Scientist: The target is an acyl carrier protein from Bacteroidota, possibly a single domain, with this sequence: MSQTDIYYRIRRILSFNFNVEDHGNLYTASLNNQLGLSPMELNLLLYHIEQSFNIKLKDGLETEVSSLNQLVSYVSHEVNRKNLN

The binder is an antibody Fv, numbered sequentially along each chain, and it starts as: VH: QVQLQQSGPEDVKPGASVKISCKASGYSIDFYIENWNWVKQSPGKGLEWLAHIPVFPRTAYNPSLKSRATLTVDKSSSTVYLELRSLTSEDSSVYYCARSNGFVDTQQIDYWGQGTTVTVSS VL: DIVMTQTPSSLPVSLGDQASISCRSSQSLQDGTGNNYLEWYLQKPGQSPKLLIYKASNRYSGVPDRFSGSGSGTDFTLKISRVEAEDLGIYYCFQNFQYPETFGAGTKLELK

Computed backbone of the complex, before any changes:
């Protein structure tokens, strides 16, 4: 699964489940400042991603990611690790 | 298997409110992942998407109905509610609840309730 | 709002005919990965709608292979290779590309 595929799937989660406006290029957007996610909403986003991609993200990831492209990178590594097993 | 059971028909007067229930059974619901949709069907006008929950963090409404509609959930009974206020004869329709999963590449409306007929007449 | 235009509004057929239903969107339903967020639903008389096709061309579980979806961008087609009695009803296209999600007006598949 490409990083582009993962990015667009996460954008749809943001749009349909978090009502984040889906316009322009959001790839480098700050999760808090630009996308407006509270810390609790970021935790819920990570839960949505785990369920949507059927992966487990490490505990505490919410304190290590600040932008959408960082999140996409972590998700991409975990998705590709799962597929190689 | 997933089953959605809606409350029975409603006959009301203009200006009234209705609250339609939709109870899910057959599995353990994840109210943070699953989207619960309401769809209206007017005679001769087809289907109109009205709203979806997730209840948390953010509910989405069709802009044309947001000010008159409220979605709520009772997690303990696995029941979702649609309240419609200030009803007119144009609100006379069949109202469906329907589930879609939160998986965006498979976010399709796959389970539907039986429908609830609302009749608004003077 | 994205307007979904279905043609024809009514499609009279004989059993065994091929049927073809068109859906056109007022803007592209395709994302940057090439996925098209267009679904097809069938509502049989007296029943609730049922999902047939998602992402323009994928059959939902349990849907017979005589149903096929095609198209991309703004132009989409549902084909039924050999109409059976249980296929009669109203077909709706639906976009879940952006808010608010919208349905087409429907195409009634009915006997001649």
């Amino acid at each position: 699964m490409s990083q582009t595929d993962i990015y667009y799937r996460i954008r749809r989660i943001l749009s349909f489940n978090f009502n984040v406006e889906d316009h322009g290029n959001l790839y480098t957007a700050s999760l808090n400042n630009q996308l407006g996610l509270s810390p609790m909403e970021l935790n819920l986003l990570l839960y949505h991603i785990e369920q949507s991609f059927n992966i487990k993200l490490k505990d505490g990831l919410e304190t290590e990611v600040s932008s959408l492209n960082q999140l996409v990178s972590y998700v991409s590594h975990e998705v590709n690790r799962k597929n190689l097993n | 298997q997933v089953q959605l059971q809606q409350s029975g028909p409603e006959d009301v007067k203009p200006g009234a409110s209705v609250k339609i229930s939709c109870k899910a059974s057959g599995y353990s619901i994840d109210f943070y992942i699953e989207n619960w949709n309401w769809v209206k069907q007017s005679p001769g006008k087809g289907l109109e998407w009205l709203a979806h929950i997730p209840v948390f963090p953010r509910t989405a409404y069709n802009p044309s109905l947001k000010s008159r509609a409220t979605l709520t959930v009772d997690k303990s009974s696995s029941t979702v509610y649609l309240e419609l206020r200030s009803l007119t004869s144009e609100d006379s329709s069949v109202y469906y609840c329907a589930r879609s999963n939160g998986f965006v590449d498979t976010q399709q409306i796959d389970y539907w309730g039986q429908g609830t007929t609302v009749t608004v007449s003077s | 709002d994205i307007v979904m235009t279905q043609t024809p509004s009514s499609l009279p057929v004989s059993l065994g005919d091929q049927a073809s239903i068109s859906c056109r969107s007022s803007q592209s339903l395709q994302d940057g990965t090439g996925n098209n967020y267009l679904e097809w639903y069938l509502q049989k008389p007296g029943q609730s709608p049922k999902l047939l096709i998602y992402k323009a061309s994928n059959r939902y579980s349990g849907v017979p292979d005589r149903f096929s979806g095609s198209g991309s961008g703004t132009d989409f087609t549902l084909k039924i290779s050999r109409v059976e009695a249980e296929d009669l009803g109203i077909y709706y296209c639906f976009q879940n590309f952006q808010y608010p999600e919208t349905f087409g007006a429907g195409t009634k598949l009915e006997l001649k």

Where does it sit?

Colleague: On a mostly helical surface. The target offers basic Arg9 and Arg12, a stretch from Ser15 to Asn19 that includes aromatic Phe16 and Phe18, and helical residues from Met40 to Ser52. Every structure here is predicted, and every effect comes from comparing modelled interfaces, with nothing measured.

Scientist: VH Thr59 hydrogen-bonds through its backbone to target Asn19, and VH Phe103 rests on target Gln51. Will the target be bound less tightly after Thr59 to Val and Phe103 to Met?

Colleague: No, about equally tightly, by prediction, so the starting design remains the current lead. Valine keeps the backbone bond, which needs no hydroxyl, while methionine only grazes target Gln51 and Ser52.

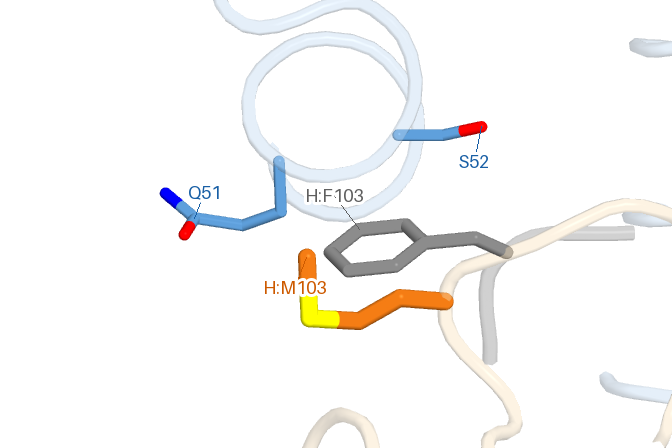
VH Phe103 to Met, with the old side chain gray, the new one orange, and target Gln51 and Ser52 blue. Here and below, any dashes link polar atoms that lie close in one sampled model; the description keeps to bonds found in a majority of the models.

Scientist: VH Phe56 lies against target Met40 and Leu44, and VL Tyr37 against target Arg12. Would mutating both to Pro make the binder better?

Colleague: Probably not; it looks far worse. No reliable binding arrangement emerges. Proline removes the aromatic surfaces and may distort the loops, though either mutation could be responsible.

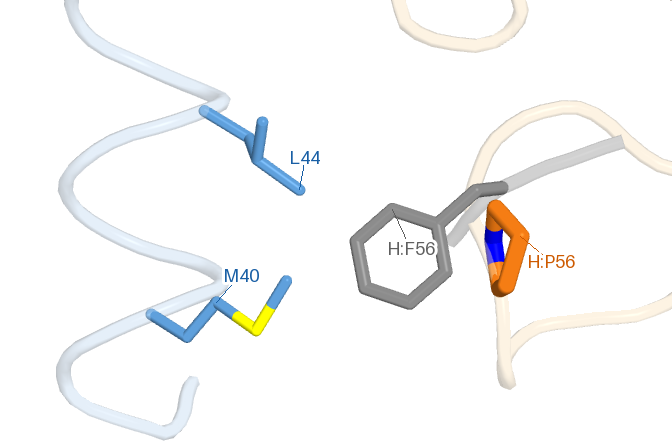
VH Phe56 to Pro, with target Met40 and Leu44.

Scientist: VH Ile33 touches target Tyr47, His48 and Gln51. Evaluate Ile33 to Leu: better, worse or equivalent?

Colleague: Equivalent in the prediction, and not kept. Leucine retains His48 and Gln51 but loses Tyr47, and the contacts of VH Thr59 and Phe103 lapse. A similar hydrophobic side chain seems tolerable here.

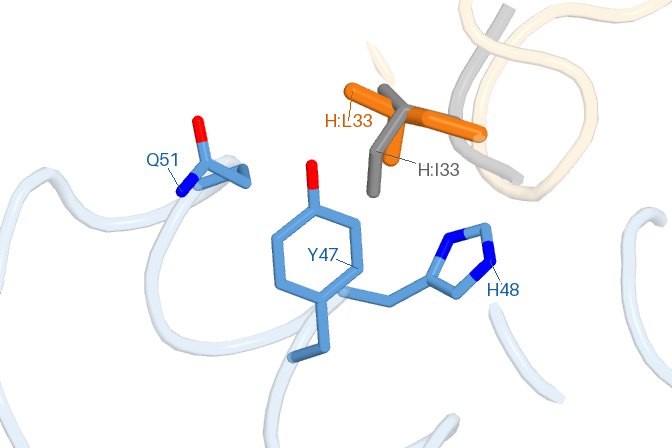
VH Ile33 to Leu, with target Tyr47, His48 and Gln51.

Scientist: VH Pro54 sits against target Asn17, and VL Phe97 brushes target Arg12 and Phe16. Will binding weaken after Pro54 to Ile and Phe97 to Tyr?

Colleague: Yes, it is predicted to weaken. The variant cannot be placed confidently, so contacts offer no explanation. Proline's rigidity may help shape its loop.

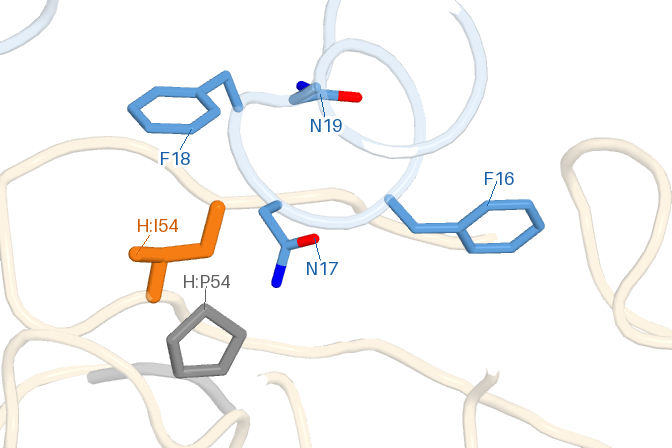
VH Pro54 to Ile, with target Phe16 through Asn19.

Scientist: The backbone of VL Asn96 hydrogen-bonds to target Arg12, while VL Tyr99 has no consistent contact. Would mutating both to Asp help?

Colleague: Probably not; it looks worse, and the binding geometry is uncertain. Acids near an arginine sound attractive, but neighbouring carboxylates may repel each other or be costly to bury.

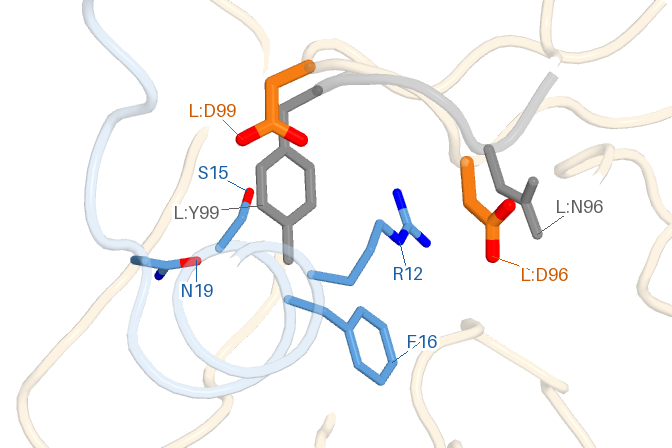
VL Asn96 to Asp and Tyr99 to Asp, with target Arg12, Ser15, Phe16 and Asn19.

Scientist: Take that unengaged VL Tyr99 to Arg alone. Better, worse or equivalent?

Colleague: A better binder, as modelled, and it becomes the current lead. Arginine hydrogen-bonds to the backbone of target Ser15 and lies against Phe16, although VH Thr59 loses its bond. Its long stem and hydrogen-donating tip seem to suit an aromatic ring beside an available carbonyl.

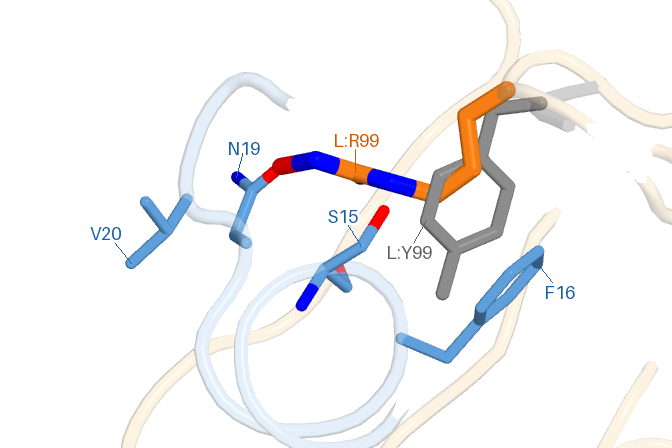
VL Tyr99 to Arg, with target Ser15, Phe16, Asn19 and Val20.

Scientist: VH Ala60 just reaches target Asn19, and VL Phe97 skims target Arg12 and Phe16. Will the target be held less tightly with both mutated to Val?

Colleague: No, more tightly, the prediction says, and both join the current lead. Val60 packs against Asn19, while Val97 remains marginal. VH His52 gains packing with target Phe16 and VL Arg99 a bond to target Ser15, though VL Thr33 and Asn96 lose some packing. Val60 may fill a gap, but neither mutation is isolated.

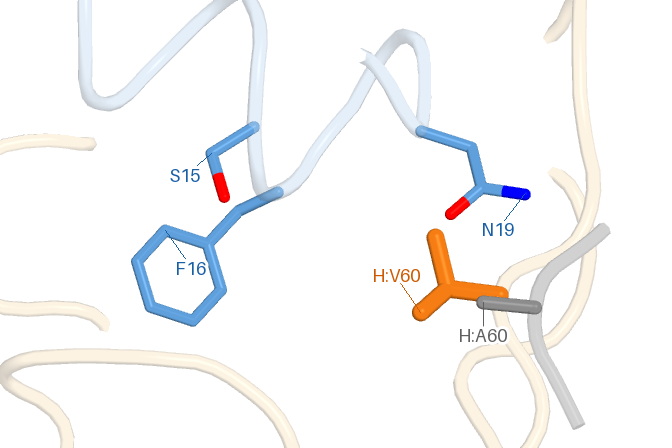
VH Ala60 to Val, with target Ser15, Phe16 and Asn19.

Scientist: VL Asp31 lightly touches target Tyr8 and Arg12. Would Asp31 to Glu improve the binder?

Colleague: Probably not; it looks worse. Glutamate packs against both residues, so the contacts don't explain the decline. Perhaps the shorter acid supports its own loop better.

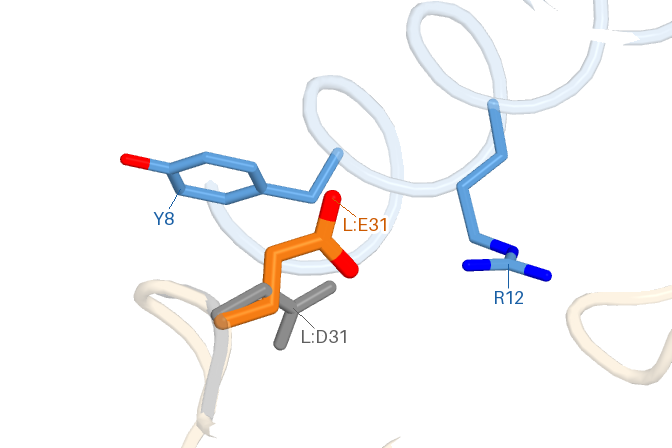
VL Asp31 to Glu, with target Tyr8 and Arg12.

Scientist: Evaluate that same VL Asp31 to Ala, together with VH Val60, now against target Asn19, to Ile.

Colleague: A far worse binder, by prediction. Isoleucine reaches target Phe16 as well, but VH His52 loses its packing there and VH Pro57 leaves target Phe18. Ala31 makes no lasting contact, and VL Thr33 trades packing with target Tyr8 for a bond to Asp5. Crowding by isoleucine, loss of the aspartate, or both could be responsible.

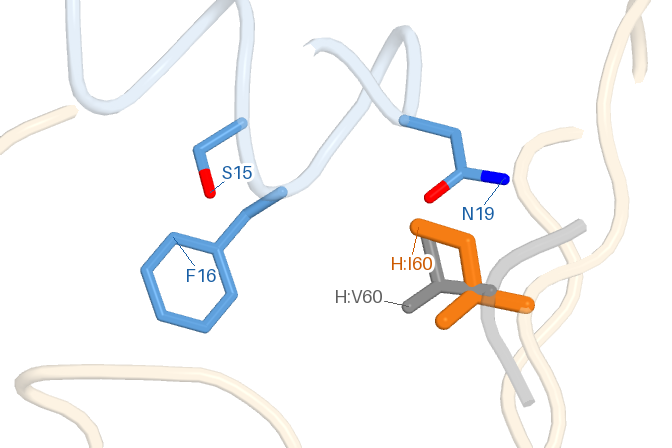
VH Val60 to Ile, with target Ser15, Phe16 and Asn19.

Scientist: VL Arg99 now bonds to target Ser15 and Asn19 and, like VL Glu101, packs against target Phe16. Will binding be looser with both mutated to Tyr?

Colleague: Yes, looser binding is expected. Both tyrosines make only glancing contact. VH Asn35 and Val55 gain contacts while VH Pro57 loses some. Losing arginine's hydrogen bonds probably contributes, given its earlier benefit alone.

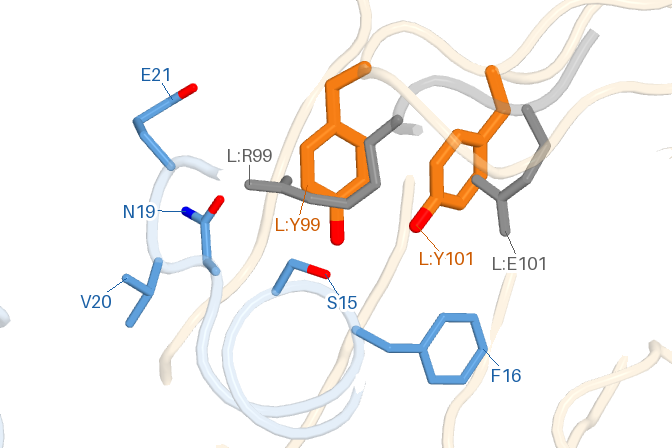
VL Arg99 to Tyr and Glu101 to Tyr, with target Ser15, Phe16 and Asn19.

Scientist: In the current lead, VH Phe103 has no stable contact, and VH Gln107 grazes target Arg12, Phe16 and Asn17. Would Phe103 to Leu with Gln107 to Asn make a better binder?

Colleague: Probably, yes, and both are carried forward. Leucine settles against target Gln51, while asparagine has no steady partner. VH Asp30 gains packing with target Tyr47, and VH Val104 with target Arg12. The smaller pair may let the loop seat more closely.

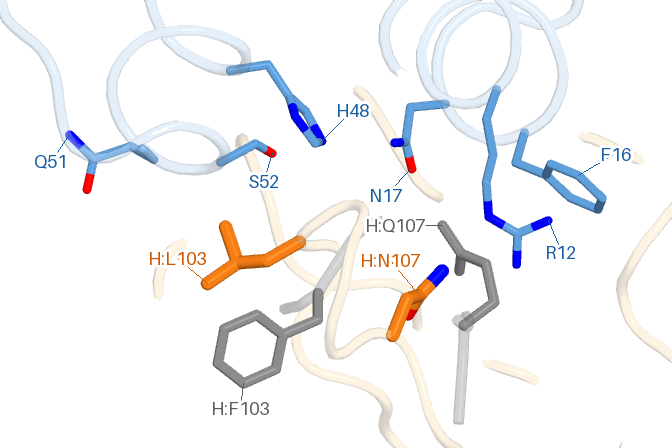
VH Phe103 to Leu and Gln107 to Asn, with target Arg12, Phe16, Asn17 and Gln51.

Scientist: VH Asp105 forms a salt bridge with target Arg9, and VL Tyr37 leans on target Arg12. How do you rate Asp105 to Tyr with Tyr37 to Gln?

Colleague: Far worse, as computed. Both replacements still touch their arginines, but the salt bridge disappears and VH Val104 loses packing with target Ser52. Simple contact probably cannot replace a paired charge, an aromatic face against arginine, or both.

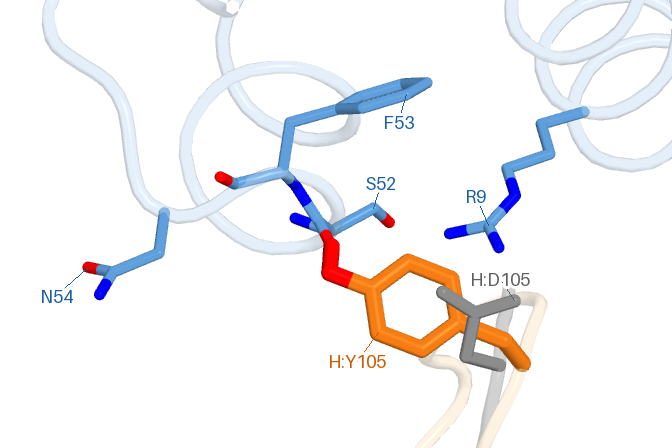
VH Asp105 to Tyr, with target Arg9 and Ser52 through Asn54.

Scientist: VL Gln30 has no regular partner on the target. Will binding weaken after Gln30 to Leu?

Colleague: No, predicted binding is about the same, and the current lead stands. VL Thr33 picks up target Arg9, but leucine stays unengaged, presumably lying outside the interface.

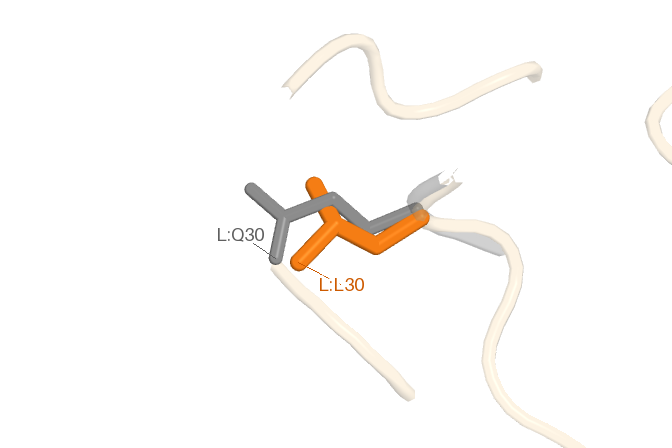
VL Gln30 to Leu, with no target residue near enough to draw.

Scientist: VL Gly32 skims target Thr4, Asp5 and Tyr8, and VL Glu101 rests on target Phe16. Would Gly32 to Arg with Glu101 to Leu be an improvement?

Colleague: Probably not; it looks worse. Arginine packs against Tyr8 and leucine against Phe16, and VH Val104 and VL Thr33 gain contacts, but VL Arg99 leaves Phe16. Glu101 may help position Arg99, or glycine's flexibility may matter.

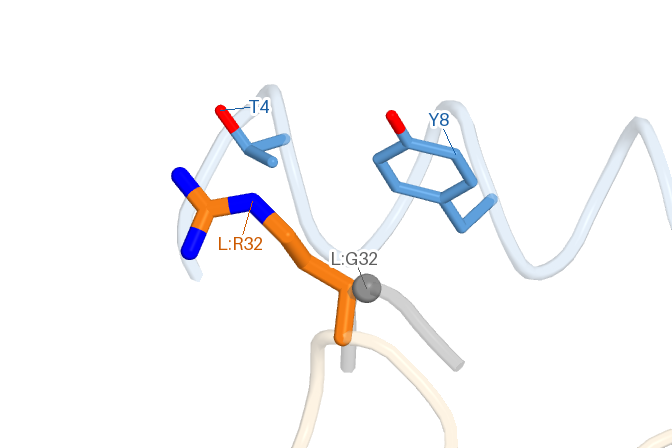
VL Gly32 to Arg, with target Thr4 and Tyr8.

Scientist: VH Pro54 touches target Asn17. VH Val104 nestles among target Arg9, Arg12, Ile13 and Ser52, its backbone bonding to Ser52. Evaluate Pro54 to Asn with Val104 to Ser.

Colleague: A worse binder, as modelled. Asparagine bonds to the backbone of Asn17, but serine holds none of valine's contacts. Despite gains elsewhere, VH His52 and VL Arg99 lose hydrogen bonds. Serine is plausibly too small and polar for that niche, though losing proline may also count.

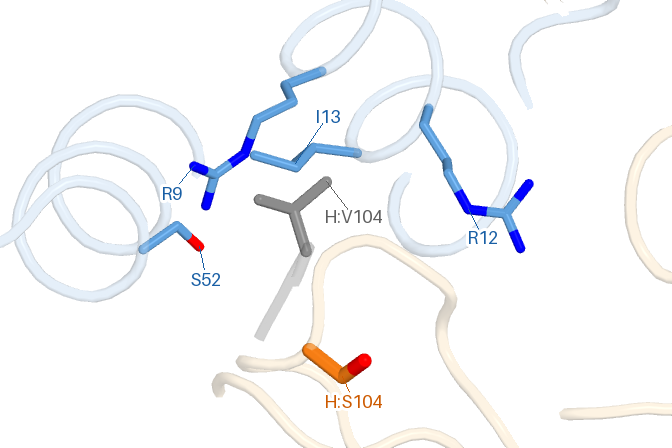
VH Val104 to Ser, with target Arg9, Arg12, Ile13 and Ser52.

Scientist: VH Asn35 hydrogen-bonds to target Asn17, and VL Tyr37 still meets target Arg12. Will the target be bound less tightly after Asn35 to Asp and Tyr37 to Asn?

Colleague: Yes, less tightly, by prediction. Aspartate keeps the bond, but Asn37 scarcely reaches Arg12, and VL Arg99 swaps target Asn19 for the backbone of Phe16. The missing ring or a partly buried charge could explain it.

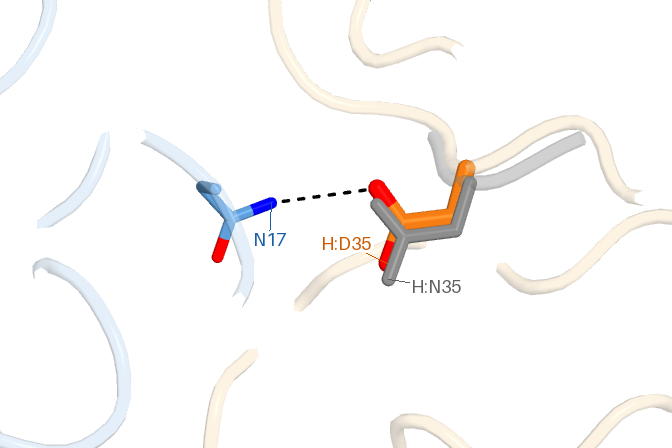
VH Asn35 to Asp, with target Asn17.

Scientist: Which design comes out best overall?

Colleague: The one carrying VH Ala60 to Val, Phe103 to Leu and Gln107 to Asn, with VL Phe97 to Val and Tyr99 to Arg. It is predicted to be far better than the start, with a confidently modelled interface: VH: QVQLQQSGPEDVKPGASVKISCKASGYSIDFYIENWNWVKQSPGKGLEWLAHIPVFPRTVYNPSLKSRATLTVDKSSSTVYLELRSLTSEDSSVYYCARSNGLVDTNQIDYWGQGTTVTVSS VL: DIVMTQTPSSLPVSLGDQASISCRSSQSLQDGTGNNYLEWYLQKPGQSPKLLIYKASNRYSGVPDRFSGSGSGTDFTLKISRVEAEDLGIYYCFQNVQRPETFGAGTKLELK

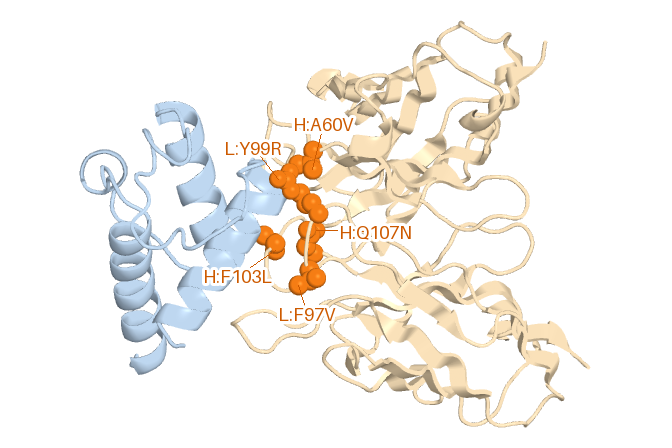
The final complex, with the target pale blue, the binder pale orange and the mutated side chains as orange spheres.

Scientist: So what does this target want from a binder?

Colleague: Around target Phe16 and Asn19, the predictions favor arginine at VL 99, the only improvement isolated by a single mutation. They also favor moderately sized hydrophobic residues: VH Val60 against target Asn19, VH Leu103 against target Gln51, and VH Val104 beside target Ile13. Target Arg9 seems to want the acid of VH Asp105, and target Arg12 the ring of VL Tyr37, although those preferences all rest on paired mutations.

The modelled interface also uses VH Asp30, Tyr32 and Ile33 around target Tyr47, VH His52 at target Phe16, and a salt bridge from VH Arg58 to target Glu41. Of these, only Ile33 is varied, and leucine serves about as well.

The predictions disfavor lengthening VL Asp31, as well as the variants that add loop prolines, crowd acids around VL 96 and 99, or replace VH Pro54 or VL Glu101. Extra contact alone is a poor guide, since several larger side chains touch more of the target in variants predicted to bind less well.